Mutating a helical minibinder against EngB

The site on EngB, a probable GTP-binding protein from bacteria, posed a problem of mixed chemistry. A loop rich in nonpolar side chains lay beside a short polar helix, strands and acidic residues. A binder has to cover the greasy parts of such a surface without cutting polar groups off from both water and hydrogen-bond partners. All structures and binding outcomes here were computed by a model, and none was measured experimentally.

Target sequence: MIIKSAEFVTSAVKPSQYPLAVLPEVAFAGRSNVGKSSLINTLLNRKRLVKTSSTPGRTQLINFFNINEAFFFVDIPGYGYARVPMAVKKKWGPMIETYITTRKTLKGVVLILDIRRIPGPEEMNMIDWLRHHDIPSVSVLTKSDKLSRSKQQKQLIKITNTLSANKDHFILFSAKSRQGKEKVWSAVKKLIF

Starting binder, 63 residues: QLSDEARAFRAFLQEALRVLRSGEATDAHRKLIRALLKKYAGVTGITEEMRRMRAEVRRRLAQ

Folding the sequences together gives this model.
């Protein structure tokens, strides 16, 4: 994918704040600090376009980015972020459910998982929401450079079984080495086109 | 009878008016609406209704 432009558009917590529903979009979802911002920035050949979730309260919004004036990338705030007030935590689920159920231009979701962790209830809940609403998804296993090839295959089998998914659903990725970048782009293009 | 581009322009105008009439249009909405008006500046085969919608969008942006 050739990136001609990539610009932040707006942040949103409710539908009235979503950008005009005139371009297709793909959303990125995952636990806080799973490497979601690094993945998006690597895909876009940018260093700091998408900010990390290390600052409390700053990444609890849905963030929209206009790519090549042709589609949006949507950065869904990370779940499991322990440093936010309980009132904010209570609003995260309904905010994301509202986005998924009402955003007509949403074409799919990229689920970001750390290859070193087994998916838990929050990941299963997200998958259940997507299946219920017929929203396509692809999963990206980040931080693959942290494991040997043998351990990568071991973890892939465990994660595949936990999510009841096909092996081909998963793309191994490393922001450090850029492993998997083109494969992720191929999957994203299939979701949009 | 509308071309694909004219159809896309009509959909944009309808969505822009929905947002501008809501009373909740943000600066980000207004910026994107201006950019898309520029993108579609050369569109042909638009209807009189589309011309009236475009004029109203421009008028609301000036507010």
């Amino acid at each position: 994918m050739i990136i001609k432009s990539a610009e932040f558009v707006t942040s949103a917590v409710k539908p009235s704040q979503y950008p005009l529903a005139v371009l297709p979009e793909v959303a990125f979802a995952g636990r806080s600090n799973v490497g979601k911002s690094s993945l998006i920035n690597t895909l876009l050949n940018r260093k700091r376009l998408v900010k990390t979730s290390s600052t409390p309260g700053r990444t609890q919004l849905i963030n929209f980015f206009n790519i090549n004036e042709a589609f949006f990338f949507v950065d869904i705030p990370g779940y499991g972020y322990a440093r936010v007030p309980m009132a904010v935590k209570k609003k995260w689920g309904p905010m994301i459910e509202t986005y998924i159920t009402t955003r007509k231009t949403l074409k799919g979701v990229v689920l970001i998982l750390d290859i070193r962790r087994i998916p838990g209830p929050e990941e299963m809940n997200m998958i259940d929401w997507l299946r219920h609403h017929d929203i396509p998804s692809v999963s990206v296993l980040t931080k693959s450079d942290k494991l040997s090839r043998s351990k990568q295959q071991k973890q892939l089998i465990k994660i595949t079984n936990t999510l009841s998914a096909n092996k081909d659903h998963f793309i191994l990725f490393s922001a450090k080495s850029r492993q998997g970048k083109e494969k992720v782009w191929s999957a994203v293009k299939k979701l949009i086109f | 009878q509308l071309s694909d581009e004219a159809r896309a322009f009509r959909a944009f105008l309808q969505e822009a008016l929905r947002v501008l009439r809501s009373g909740e249009a943000t600066d980000a909405h207004r910026k994107l609406i201006r950019a898309l008006l520029k993108k579609y500046a050369g569109v042909t085969g638009i209807t009189e209704e589309m011309r009236r919608m475009r004029a109203e969008v421009r008028r609301r942006l000036a507010q």

The starting design met the site with two helices and the loop between them. Each step mutated the parent, meaning the best design up to that point, and was compared with it. Target residues are labelled as such, and all others belong to the binder.

Step 1. A28→G/L32→V was expected to be a weaker binder than the parent. In helix 2, A28 had grazed target V9 and T10, while L32 had rested against target L20. The variant could not be placed reliably, so its contacts were unknown. Both mutations removed carbon, and glycine tends to loosen a helix, but this step could not separate their effects.

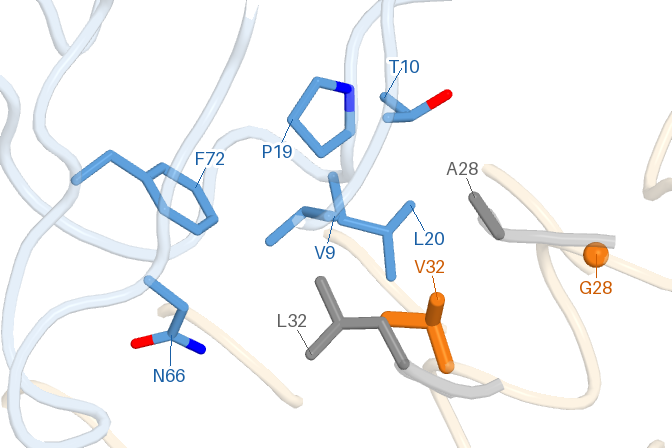
A28→G/L32→V near target V9, T10 and L20, with old side chains in gray, new ones in orange and target residues in blue. The close-ups each come from a single predicted structure, whose polar contacts are dashed; the text counts only contacts that most of the models share.

Step 2. I33→L alone gave what was expected to be a much weaker binder. I33, in helix 2, had pressed against target L20, and with leucine there the binding position became uncertain. The two side chains are isomers that branch at different carbons, which suggested that shape mattered here beyond simple hydrophobicity.

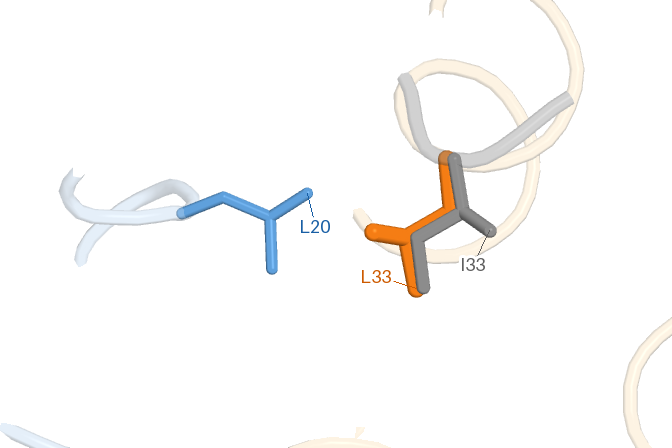
I33→L beside target L20, with the variant overlaid on the parent's pose.

Step 3. With E15→Q/E24→R/L36→V, the expectation was a far weaker binder. E15, in helix 1, had lain against target L20 and V22 and hydrogen-bonded to the backbone of target A21. E24, in the connecting loop, had touched target S16, and L36, in helix 2, had brushed target L20 and V22. No dependable complex emerged. A neutral amide generally accepts hydrogen bonds less strongly than a carboxylate, but the charge reversal at 24 or the shorter residue at 36 could also have been responsible.

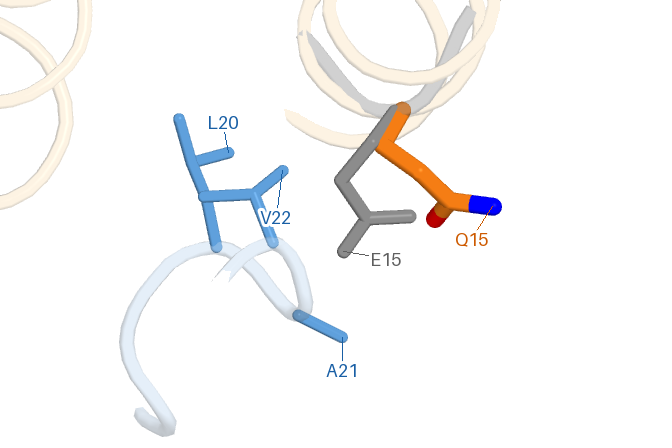
E15→Q by target L20, A21 and V22, superimposed on the parent's pose.

Step 4. H29→F/L32→D/L36→V was also expected to be a much weaker binder. H29, in helix 2, had sat against target Q17 and P19 and hydrogen-bonded to the backbone of target Y18. Phenylalanine cannot make that bond, and aspartate put a charge where L32 had met the nonpolar target L20. Either was a plausible cost, alongside the trimming of L36, though the model settled on no arrangement that could show it.

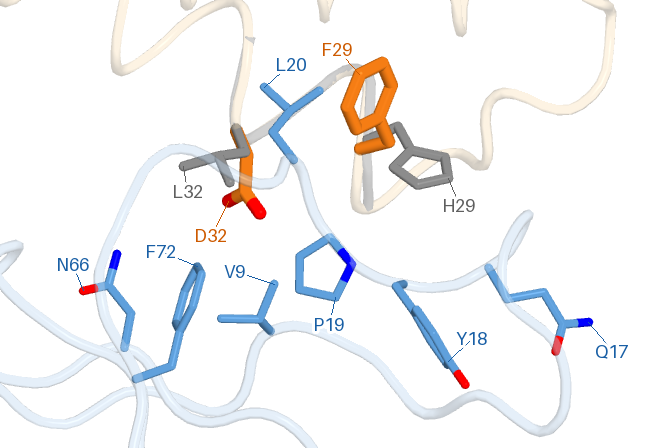
H29→F/L32→D near target Q17, Y18, P19 and L20, laid over the parent's pose.

Step 5. A weaker binder was expected from K39→N. This helix 2 lysine had made only glancing contact with target E69, yet without it the docking was unclear. Losing a positive charge near that acid may have mattered, as may asparagine's poorer fit in a helix.

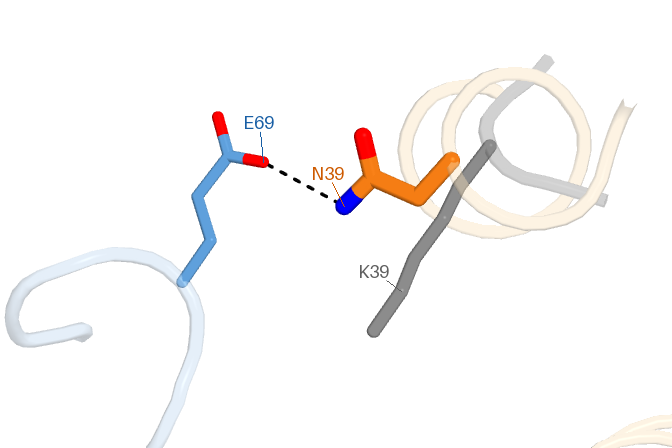
K39→N next to target E69.

Step 6. F12→Y/A16→F/E24→S produced a variant expected to bind far more weakly. In helix 1, F12 had leaned on target L20 and A16 had just reached it. An added hydroxyl and a new ring may have crowded that leucine, while serine shortened the side chain that had met target S16. With no trustworthy placement, these remained guesses.

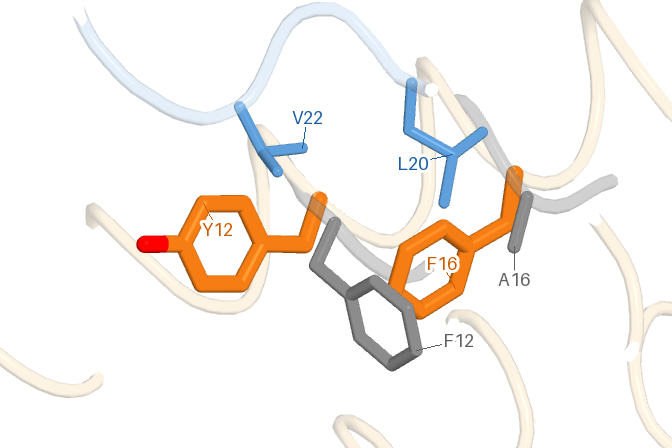
F12→Y/A16→F around target L20 and V22.

Step 7. For E15→F/H29→Y/K39→R, a much weaker binder was expected. Phenylalanine could not replace the hydrogen bond from E15 to target A21, and tyrosine put its polar group farther out than the histidine that had bonded to target Y18. Arginine kept the charge near target E69. The complex was poorly defined, and disturbing both backbone bonds at once seemed the likeliest cause.

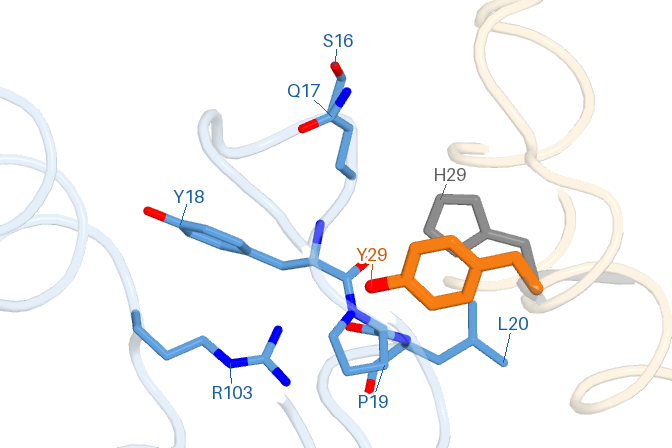
H29→Y near target Q17, Y18 and P19, shown on the parent's pose.

Step 8. The single mutation L36→K was expected to make a far weaker binder. L36 had only skimmed target L20 and V22, so its direct contacts did little to explain so large a loss, and the variant had no reliable position. A charge may have been unwelcome beside those nonpolar residues, or the leucine may have supported the binder's own fold.

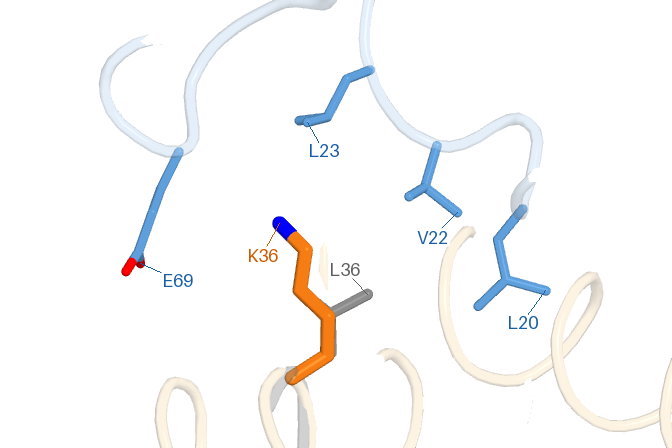
L36→K near target L20, V22, L23 and E69.

Step 9. E15→R/E24→L/L32→F left a design expected to be a much weaker binder. Arginine donates hydrogen bonds, whereas E15 had presumably accepted one from the backbone of target A21. The step also set a nonpolar residue by target S16 and a bulky ring by target L20. The model could not dock it with any certainty, and no one mutation could be blamed.

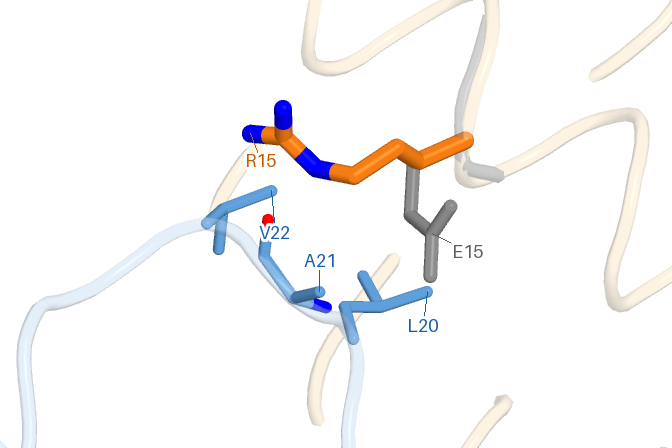
E15→R by target L20, A21 and V22, overlaid on the parent's pose.

Step 10. A far weaker binder was the expectation for E15→Q/A16→L/V19→G. All three lay in helix 1 near target L20. Glycine removed the valine side chain that had covered part of that leucine, position 16 gained bulk, and position 15 again lost its carboxylate. The resulting complex was too uncertain to tell these effects apart.

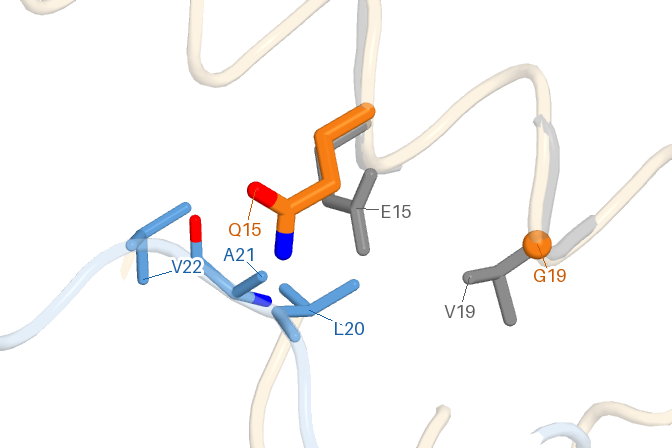
E15→Q/V19→G near target L20, A21 and V22, superimposed on the parent's pose.

Step 11. E24→F was expected to be a weaker binder. The loop glutamate had rested on target S16, and the variant found no convincing way to sit. An aromatic ring was probably a poor match for that small polar neighbor, although the lost charge could also have mattered.

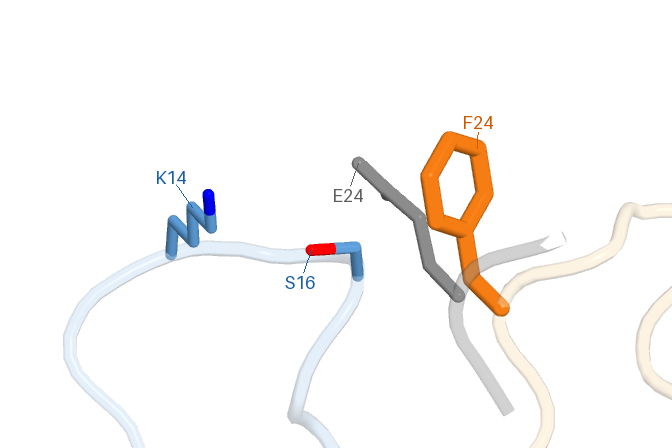
E24→F near target K14 and S16.

Step 12. L32→V on its own was expected to be a stronger binder, and it became the parent. Valine still lay against target L20, while F12 left that leucine and now met target V22. The shorter side chain may have let the helices settle differently, but the contacts did not clearly explain the gain. The result did point to A28→G as the liability in step 1, at least in combination with valine.

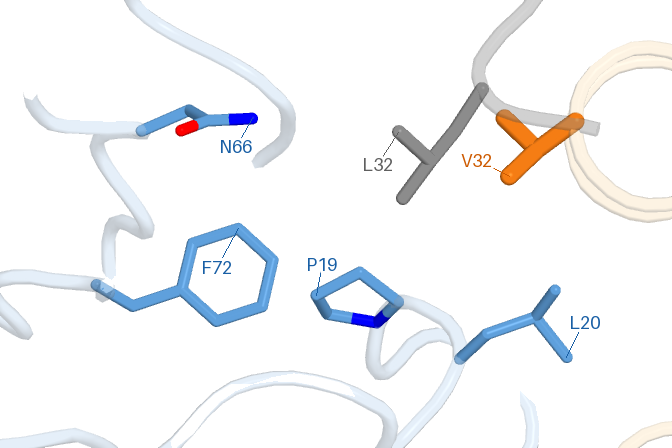
L32→V among target P19, L20, N66 and F72.

Step 13. E15→D/E24→Q/L36→F was expected to be a much weaker binder than the new parent. Aspartate kept the charge but was a carbon shorter, perhaps too short to reach the backbone of target A21. Glutamine neutralized the residue by target S16, and phenylalanine added bulk by target L20 and V22. No credible complex was available to distinguish these explanations.

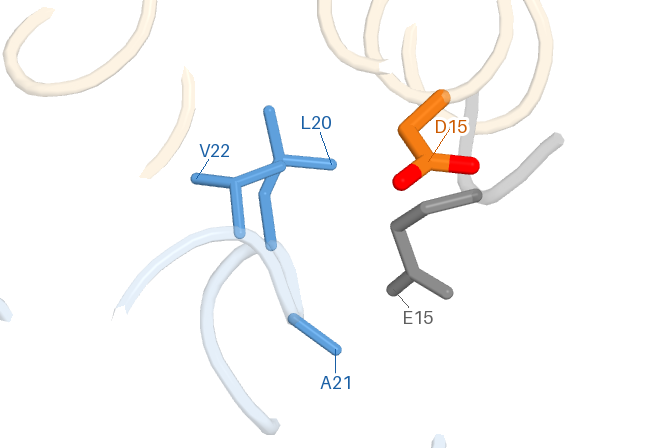
E15→D beside target L20, A21 and V22.

Step 14. The pair H29→Q/V32→Y yielded what was expected to be a far weaker binder. In this parent, H29 had bonded to the backbone of target Y18 and V32 had touched target L20. The variant's placement was doubtful. Glutamine may not have reproduced the histidine's geometry, and tyrosine, like phenylalanine in step 9, may have been too broad for position 32.

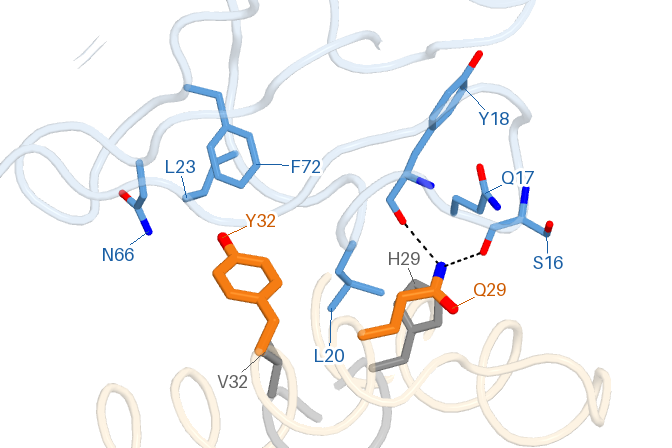
H29→Q/V32→Y near target Q17, Y18, L20 and F72.

Step 15. From F12→V/E15→L/L36→R, a much weaker binder was expected. All three parent residues had been in touch with target V22, L36 only lightly. The mutations shrank the ring at 12, removed the hydrogen-bonding group at 15 and put a charge at 36, as lysine had in step 8. Each could have contributed, and the new contacts could not be established.

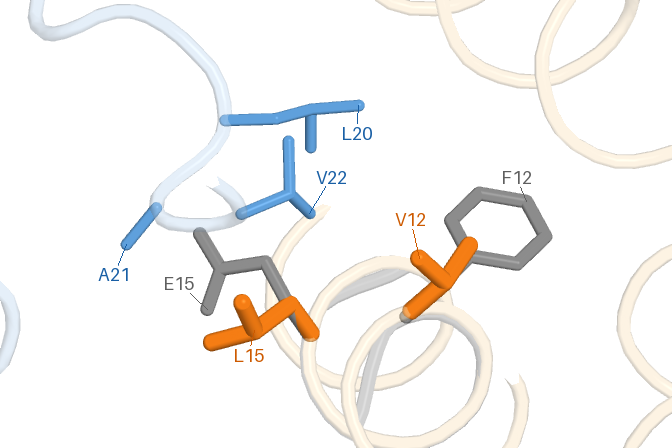
F12→V/E15→L by target L20, A21 and V22, laid over the parent's pose.

Step 16. D4→P/V32→Q was expected to be a stronger binder and was carried forward. Q32 kept the side-chain contact with target L20 and added a hydrogen bond to its backbone. F12 moved from target V22 back to target L20, and H29 regained contact with target Q17. Glutamine seemed suited to this spot because its carbons could lie along the leucine while its neutral amide reached the main chain. Position 4 had no lasting contact with the target before or after, but proline near the start of helix 1 could have helped indirectly, so the credit remained shared.

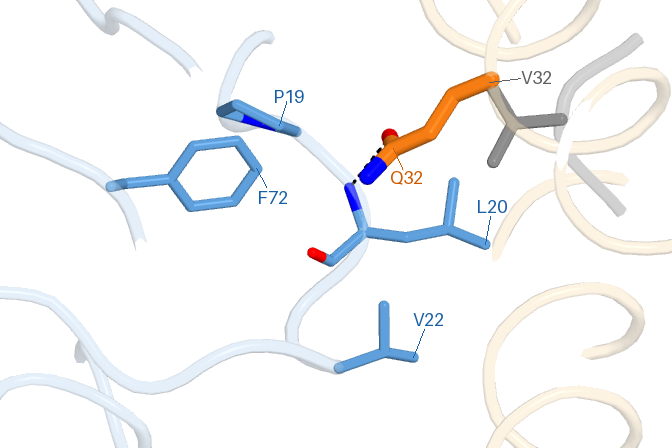
V32→Q beside target P19, L20, V22 and F72.

Step 17. With R7→Q/A11→V/A35→R, a stronger binder was expected, and all three mutations passed into the parent. None of the original residues had consistently touched the target. R35, in helix 2, now formed salt bridges with target E7 and E69. In helix 1, V11 lightly met target A21 and V22, while Q7 still made no regular contact. Pairing a long cation with the neighboring acids was the most evident explanation, although it was not tested alone.

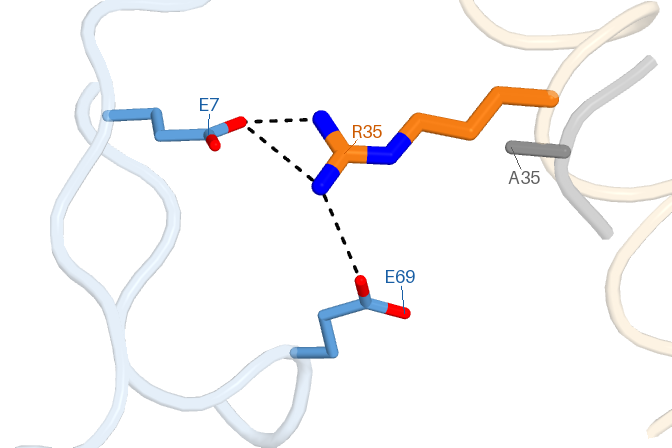
A35→R with target E7 and E69.

Step 18. A28→R/L36→I/K39→R was expected to be a far weaker binder. R28 went beyond alanine's faint contact, hydrogen-bonding to the backbone of target V9 and lying against target T10. R39 formed a salt bridge with target E69, and the light touch at 36 shifted from target V22 to target L20. However, H29 lost contact with target Q17 and P19, and R35 lost its bridge to target E7. The new interactions appeared to come at the expense of established ones, perhaps by shifting helix 2.

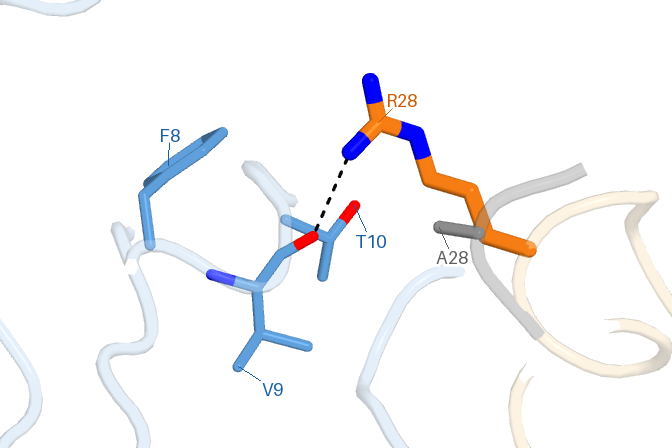
A28→R beside target F8, V9 and T10.

The best design was the product of step 17, which differed from the start by D4→P/R7→Q/A11→V/L32→Q/A35→R. It was expected to be a much stronger binder than the starting design, and its interface was predicted with confidence.

Final binder: QLSPEAQAFRVFLQEALRVLRSGEATDAHRKQIRRLLKKYAGVTGITEEMRRMRAEVRRRLAQ

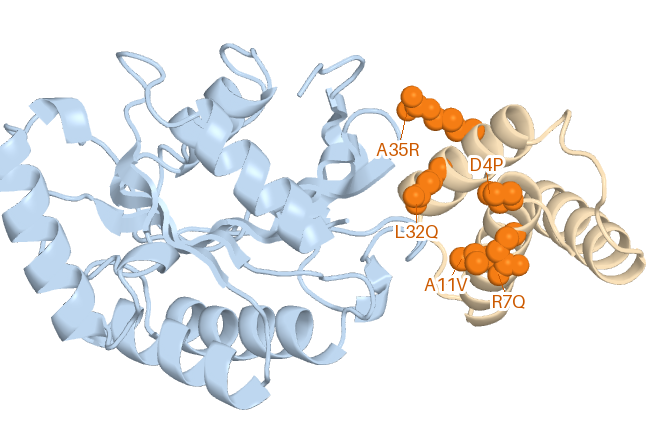
The final complex, with the target in pale blue, the binder in pale orange and the side chains that differ from the start as orange spheres.

The predictions favored a binder that surrounded target L20 with closely fitted side chains: aromatic F12, branched V19 and I33, and the carbon stretches of E15 and Q32. They also favored polar groups able to reach the loop's backbone, with E15 bonding to target A21, H29 to target Y18 and Q32 to target L20. At the edges, the best design kept polar E24 by target S16 and placed the long, positive R35 between target E7 and E69.

The clearest changes to avoid, each tested alone, were leucine at 33, lysine at 36, phenylalanine at 24 and asparagine at 39. Glycine at 28 was disfavored by comparison of two variants. Replacing E15 or H29, or putting an acid or a ring at 32, always accompanied a large predicted loss, though only ever together with other mutations. Extra contacts were not enough in themselves, and the predictions favored additions that left the existing hold on the target intact.